The surface this binder covers is a patch of strands and neighbouring loops, lined with a mix of greasy side chains and serines. It belongs to the insecticidal toxin complex protein TccZ from an unclassified Brenneria.

The target sequence, possibly a single domain of the protein: MKILSTIVISLISFSSISHAAVNGLAMTTKNDKIILSLDCINAVNKIEPEPGVLDSVHFMLDKPCSEQLSAFTVKNVGSTMTIEYKEARVWSGLIVSKLSSNFSISSSSANQMILRQLLTDAEKK

The starting design, a 66-residue minibinder: SKYKEIFKMLDKAVEEVKKAAGGRKLSSEEIVARAMRLAYEQGAVFTEEAADEIFEEYLREYKENN

Backbone model:
């Protein structure tokens, strides 16, 4: 009978979709949270310090991630944000302005192991 | 001002910059520039456009009060 097979397939499909691993950059304030999927993070670049250049990581976002981040940061300007990858802290600090498709954060205090993992995972595309 | 929180960070950063200078005389521009770099390193995120605006506004107020 096809009805039982259809129900089982539907349940498995929902479980698979809802359980799909999200490789993402979690951004949390006191009252709000988003996750930027690596699928829409175009590039993550390490900027090594030089005279006049601070130790940084630069993010370039595709439109879906850029729109999520812009909406989130407009709402949360003036709040402290924590950025995590694979549940480890990448950065924490003050949201000073609306962000969009390009932004940098200081990497001088980042967990270097997690930062390397993020750079590797973003590059493997 | 929409930059109230970053100005609080910059006030603290200026004190650290002055202390680190150890009596060396720095211009107001150099003090504020170093304070902005320190705030960024301690955890502030903004666009380049916002950074220029913050620098200009904070420096103006700094010169008026110092």
């Amino acid at each position: 009978m096809k009805i039982l097979s259809t129900i089982v397939i539907s349940l498995i499909s929902f479980s698979s979709i809802s359980h799909a691993a999200v490789n993402g950059l979690a951004m949390t304030t006191k009252n709000d949270k988003i996750i930027l999927s690596l699928d829409c993070i175009n590039a993550v670049n390490k900027i090594e310090p030089e005279p006049g250049v601070l130790d940084s990581v630069h993010f370039m976002l595709d439109k879906p991630c850029s729109e999520q981040l812009s909406a989130f940061t407009v709402k949360n300007v003036g709040s402290t944000m924590t950025i995590e990858y694979k549940e480890a802290r990448v950065w924490s600090g003050l949201i000073v302005s609306k962000l969009s498709s390009n932004f940098s954060i200081s990497s001088s205090s980042a967990n270097q192991m997690i930062l390397r993992q993020l750079l590797t995972d973003a590059e493997k595309k | 001002s929409k930059y109230k929180e970053i100005f609080k960070m910059l006030d603290k950063a200026v004190e650290e910059v002055k202390k680190a200078a150890g009596g060396r005389k720095l211009s107001s521009e150099e003090i504020v520039a170093r304070a902005m770099r320190l705030a960024y390193e301690q955890g502030a995120v903004f666009t380049e456009e916002a950074a220029d605006e913050i620098f200009e506004e904070y420096l103006r107020e700094y010169k008026e009060n110092n």

Every structure and effect on binding here comes from computation, not experiment. Each round makes a change to the incumbent, the best design so far.

We begin with V45->I. The binder's V45 sits in the loop after helix 2, resting against target W91, L99 and I105 while its backbone hydrogen-bonds to L94 and V96. The variant is predicted to lose affinity. Isoleucine keeps the backbone bonds but trades I105 for I95 and F103, and binder Y40 slips off target S104. The extra carbon probably overfills a snug spot.

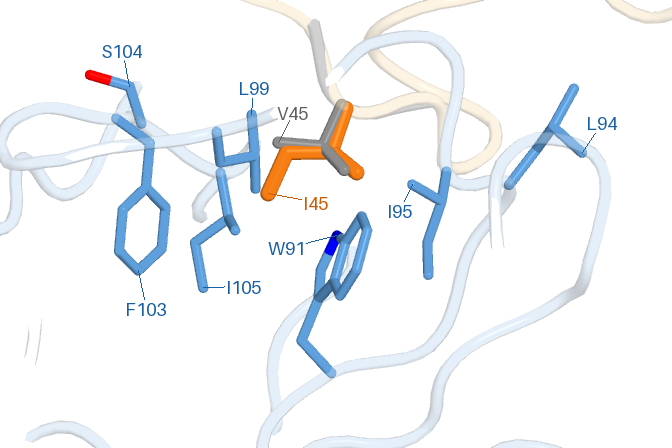
V45->I near target W91, I95, L99 and F103, with the old side chain gray, the new one orange and target residues blue. Here and below, any dashes link polar atoms that lie close in one sampled model; the description keeps to bonds found in a majority of the models.

Next is E41->W, in helix 2, where the glutamate leans on target L54. In the model, the binder ends up binding far worse. Tryptophan keeps L54 and hydrogen-bonds to target S108, but binder R37 loses its own hold on L54. Crowding or the missing negative charge may outweigh the new bond.

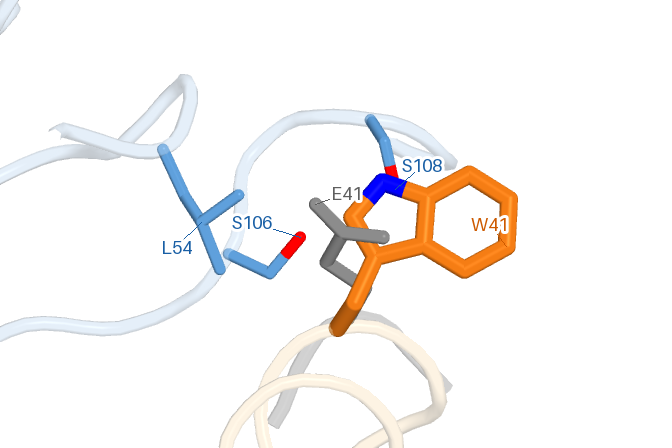
E41->W beside target L54, S106 and S108.

Y40->E replaces a helix 2 tyrosine that lies against target L54, S104, I105 and S106, hydrogen-bonding to S56 and to the backbone of I105 and S106. The change is predicted to weaken the interaction greatly. No reliable binding arrangement emerges, likely because glutamate supplies neither the ring's flat surface nor its reach.

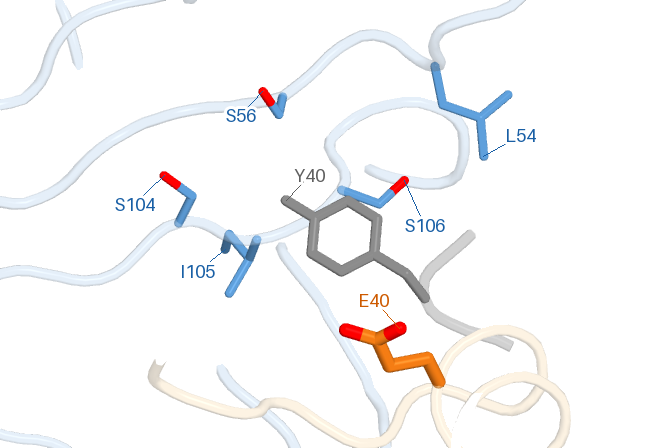
Y40->E with target L54, S56 and S104 to S106.

I6->V shortens a helix 1 side chain that touches target V96. It shifts computed binding sharply for the worse. Valine still reaches V96, so the contacts don't explain the loss, though a smaller residue may fill the space less well.

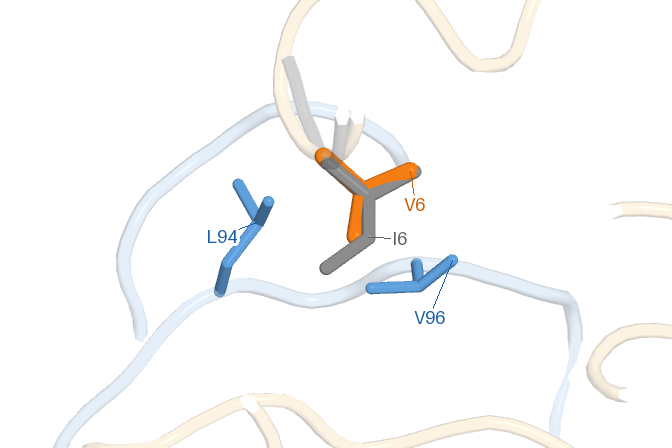
I6->V next to target L94 and V96.

V45->N puts an amide where the loop valine meets target W91 and L99. This variant is predicted to be strongly affinity-lowering. It has no dependable pose, plausibly because a polar group pays to shed its water and gets little back from greasy neighbours.

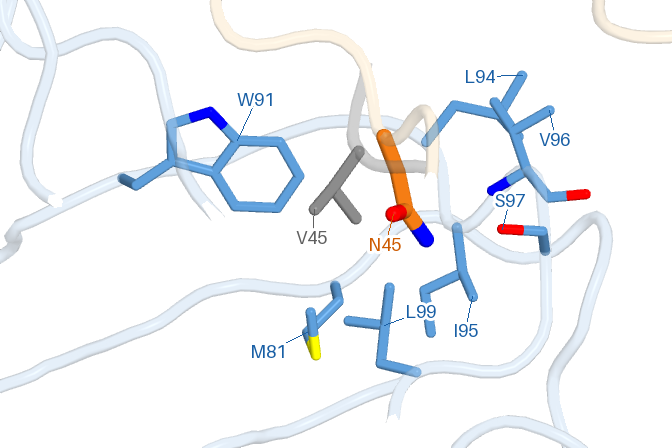
V45->N laid onto the incumbent's pose, among target W91, L94, V96 and L99.

S28->D alters a serine near the start of helix 2 that has no lasting contact with the target. The model suggests higher affinity, and this becomes the incumbent. Aspartate has no lasting contact either, while binder Y40 loses target S104 and V45 loses I105. The contacts offer no explanation, but a negative charge often stabilizes the beginning of a helix.

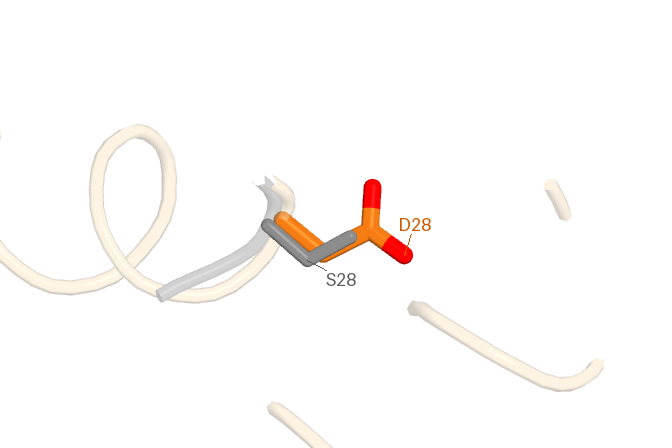
S28->D, with no target residue near enough to draw.

V45->T swaps a methyl for a hydroxyl in the side chain facing target W91 and L99. The variant is expected to lose a great deal of affinity. Its placement on the target becomes uncertain. Threonine has nearly valine's shape, which points to polarity as the problem.

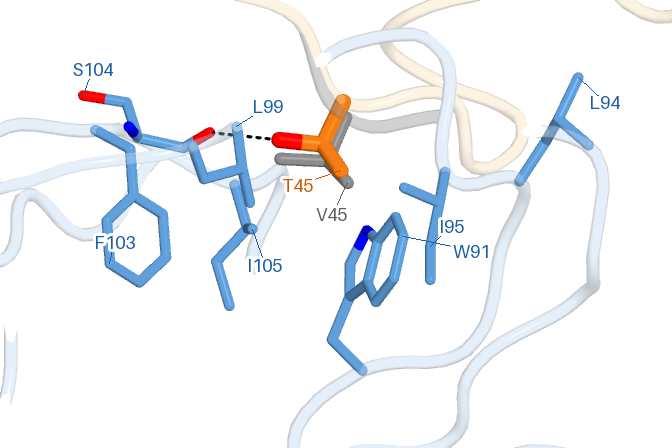
V45->T among target W91, L99, F103 and I105.

With Y40->L, the binder gives up a ring that contacts target L54, I105 and S106 and hydrogen-bonds to S56 and the I105 backbone. It ends up binding much worse in the prediction. The model cannot settle on a pose, suggesting that a greasy side chain alone is not enough here.

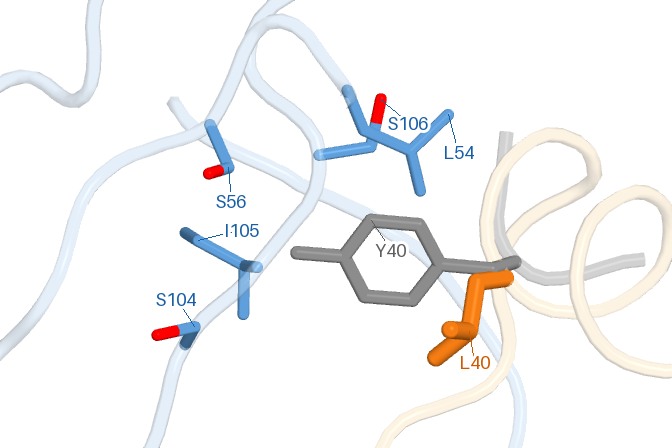
Y40->L with target L54, S56, I105 and S106.

A44->S adds a hydroxyl to a loop alanine that only grazes target W91, L94 and V96. The predicted interaction weakens severely. No trustworthy complex results. Alanine's light contacts don't account for that, though the loop may need a small nonpolar residue to hold its shape.

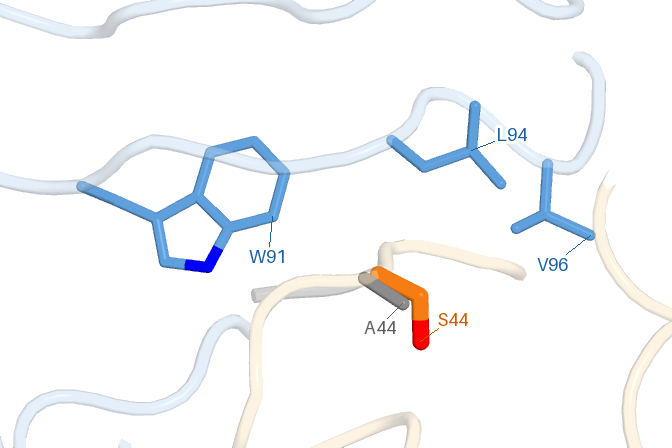
A44->S near target W91, L94 and V96.

R37->Y changes a helix 2 arginine that lies against target L54. Modelled binding takes a large turn for the worse. Tyrosine merely brushes target G52 and L54, so a rigid ring seems unable to follow the surface as arginine's flexible chain does.

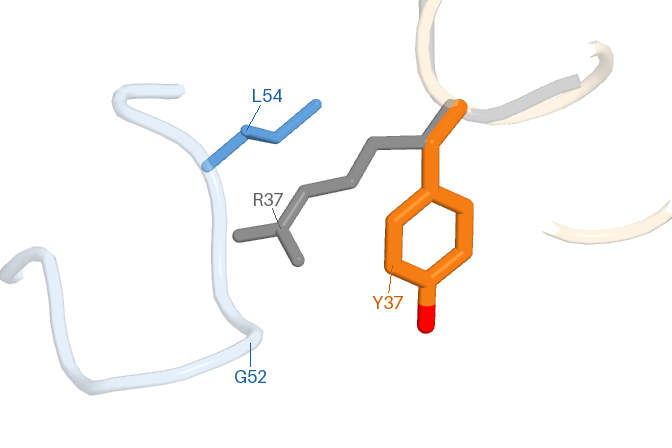
R37->Y beside target G52 and L54.

Y40->T puts a short, hydroxyl-bearing residue in place of the tyrosine spanning target L54, S56, I105 and S106. The prediction is a steep drop in affinity. There is no convincing pose. Taken with glutamate and leucine, this suggests the site wants a ring and a far-reaching hydroxyl together.

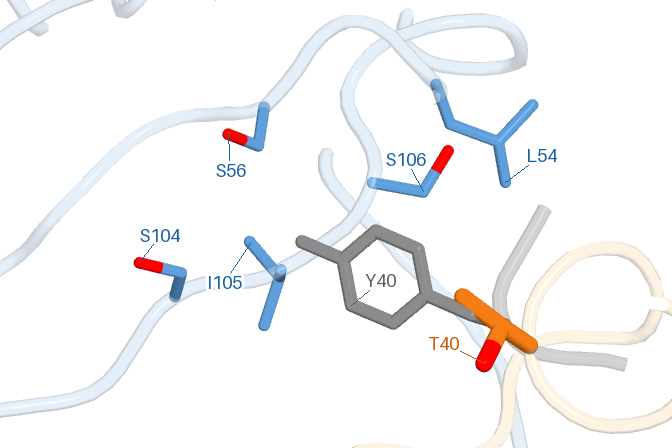
Y40->T with target L54, S56, I105 and S106.

I6->W brings a double ring to the helix 1 isoleucine, which now touches both target L94 and V96. The model puts affinity far lower. The binder finds no clear seat on the target. If valine is too small here, tryptophan is probably too large.

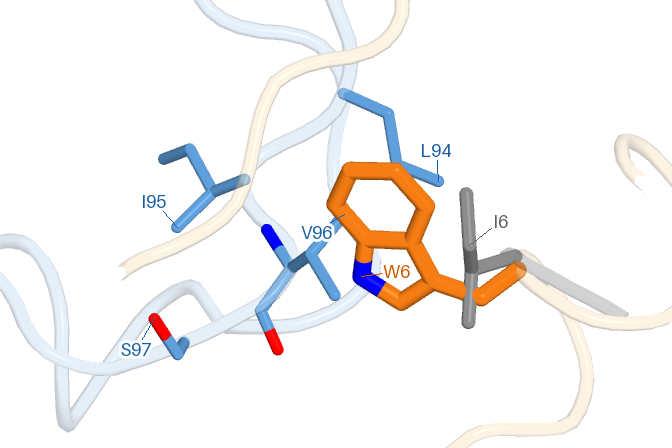
I6->W laid onto the incumbent's pose, near target L94 to S97.

E41->S trims a glutamate that, in this incumbent, only skims target L54, S106, S108 and S109. The variant is predicted to lose affinity. Serine stays loosely near S106 and S108. Binder Y40, V45 and T47 pick up target S104, I105 and L99 respectively, while Y3 loses V96. Both serine and tryptophan remove the negative charge, so that may be what matters.

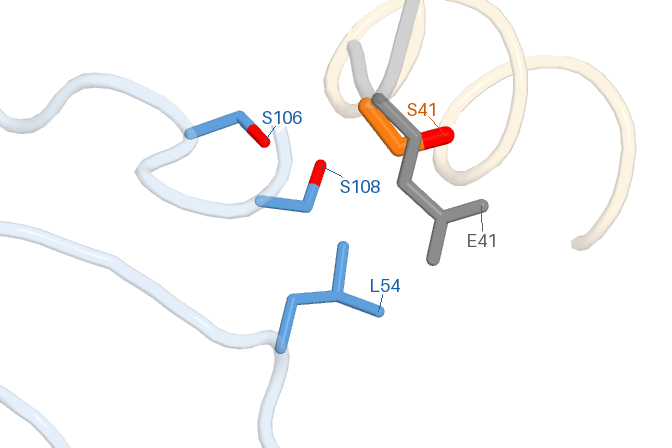
E41->S beside target L54, S106 and S108.

T47->S removes a methyl from a loop residue whose backbone hydrogen-bonds to target S97. The binder is computed to bind better, and the change joins S28->D in the incumbent. The same bond remains, so the contacts leave the gain unexplained. An unbranched side chain may let the loop settle more easily.

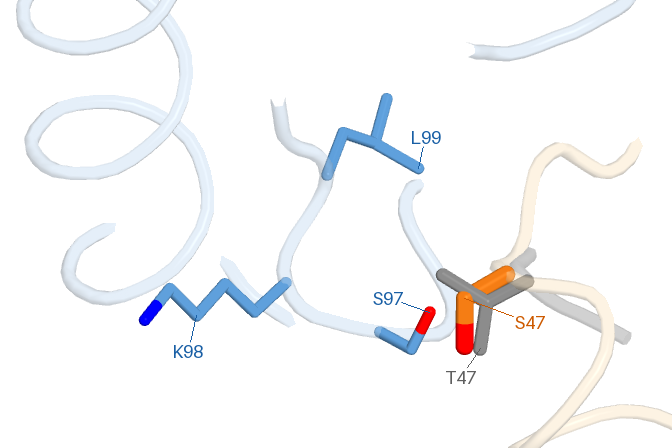
T47->S alongside target S97, K98 and L99.

V45->T returns on the new incumbent, where valine still nestles against target W91 and L99. It greatly weakens the predicted interaction. This time there is a pose: threonine keeps W91 and the backbone bonds, and hydrogen-bonds to the backbone of target S104, while binder E41 gains L54. But L99 is lost, and the new bond apparently cannot replace nonpolar packing.

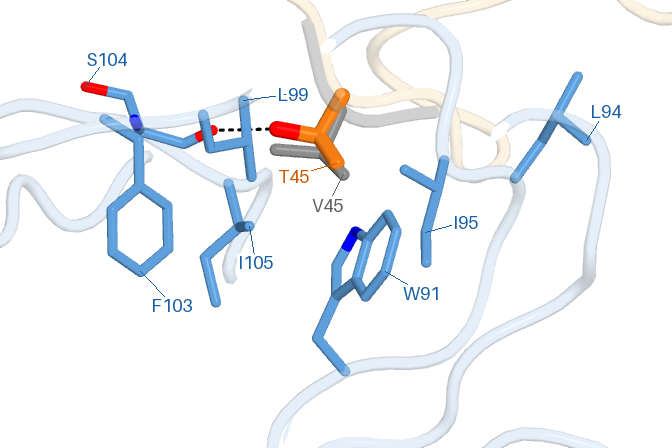
V45->T among target W91, L99, F103 and S104.

F46->G strips the side chain from a loop phenylalanine resting on target V96. Computed binding falls steeply. Glycine hardly reaches target V96, S97 or L99. Although binder E41 gains L54 and V45 gains I105, E5 loses G78, and Y40 loses L54 and its bond to S56. Such scattered effects suggest the ring helps position the whole binder.

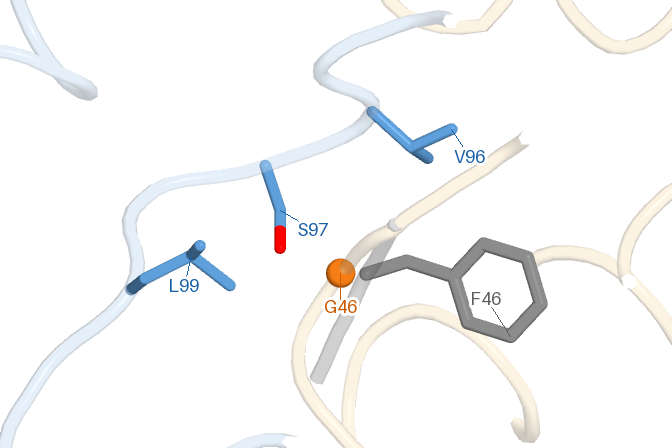
F46->G near target V96, S97 and L99.

I54->F enlarges a binder residue in helix 3 that touches target V96. The variant is predicted to roughly preserve affinity, and the incumbent stays. Phenylalanine makes the same contact, so there seems to be room for a ring but little reward.

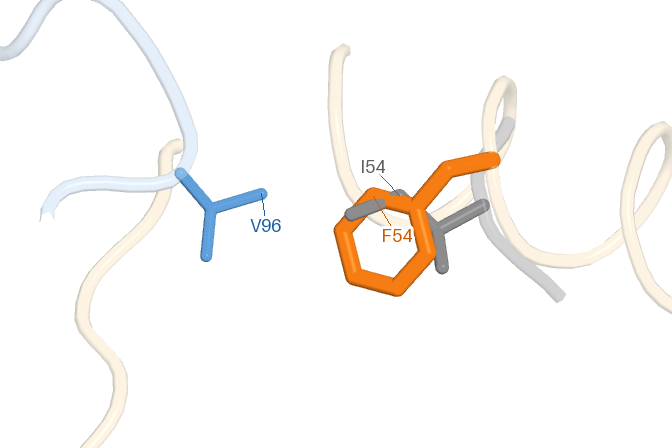
I54->F next to target V96.

I6->F places a single ring where isoleucine meets target L94 and V96. The model suggests higher affinity, and the change is carried forward. Phenylalanine keeps both partners, and binder V45 now reaches target F103. The ring plausibly fills space that valine and isoleucine leave empty, without tryptophan's bulk.

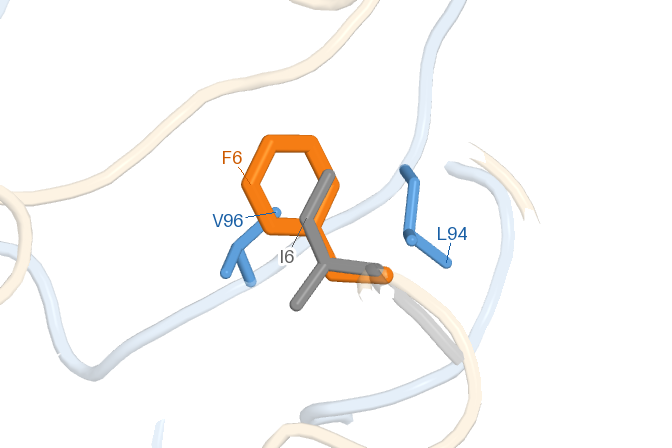
I6->F next to target L94 and V96.

E41->D shortens the helix 2 acid that hovers by target L54, S106, S108 and S109. The variant is expected to keep about the same affinity, so it is not adopted. Aspartate hydrogen-bonds to target S106, while binder Y40 loses S104. This fits the idea that charge matters more here than any particular contact.

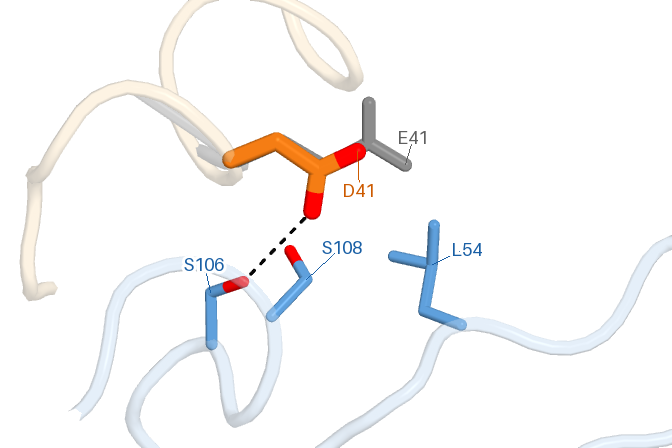
E41->D beside target L54, S106 and S108.

The best design overall carries I6->F/S28->D/T47->S. It has a confidently modelled interface and is predicted to bind far better than the start.

Its sequence: SKYKEFFKMLDKAVEEVKKAAGGRKLSDEEIVARAMRLAYEQGAVFSEEAADEIFEEYLREYKENN

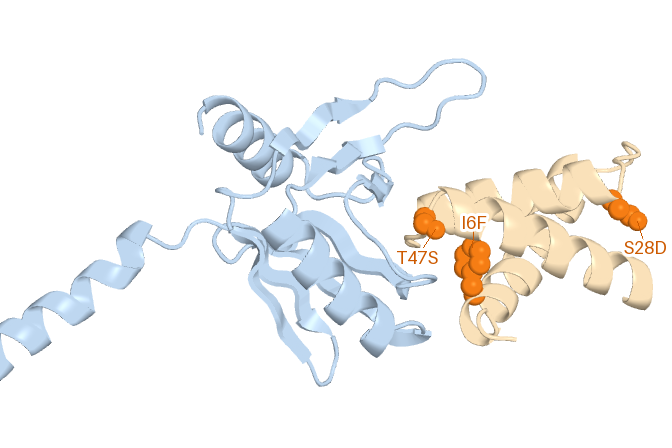
The final complex, with the target pale blue, the binder pale orange and side chains that differ from the start as orange spheres.

So what does this target want? The predictions favor a binder loop that pairs with its backbone, with G43 and V45 hydrogen-bonding to target L94 and V96, and S47 bonding to S97. Binder position 45 does best with valine, small and nonpolar, against target W91, L99 and F103. Position 40 calls for tyrosine, lying over target L54 and S104 to S106 and hydrogen-bonding to S56 and the nearby backbone.

Target L94 and V96 favor a closely fitted greasy cover, with phenylalanines at binder positions 6 and 46, flanked by Y3, E5 and M9. The predictions also prefer arginine at binder position 37, an acid at 41 and alanine at 44, along with aspartate at 28 and serine at 47 for less clear reasons.

They disfavor polar side chains at 44 or 45, extra bulk at 45, valine or tryptophan at 6, tyrosine at 37, and losing the ring at 40 or 46 or the acid at 41. A new hydrogen bond alone is a poor guide, since none of those introduced here improves predicted binding.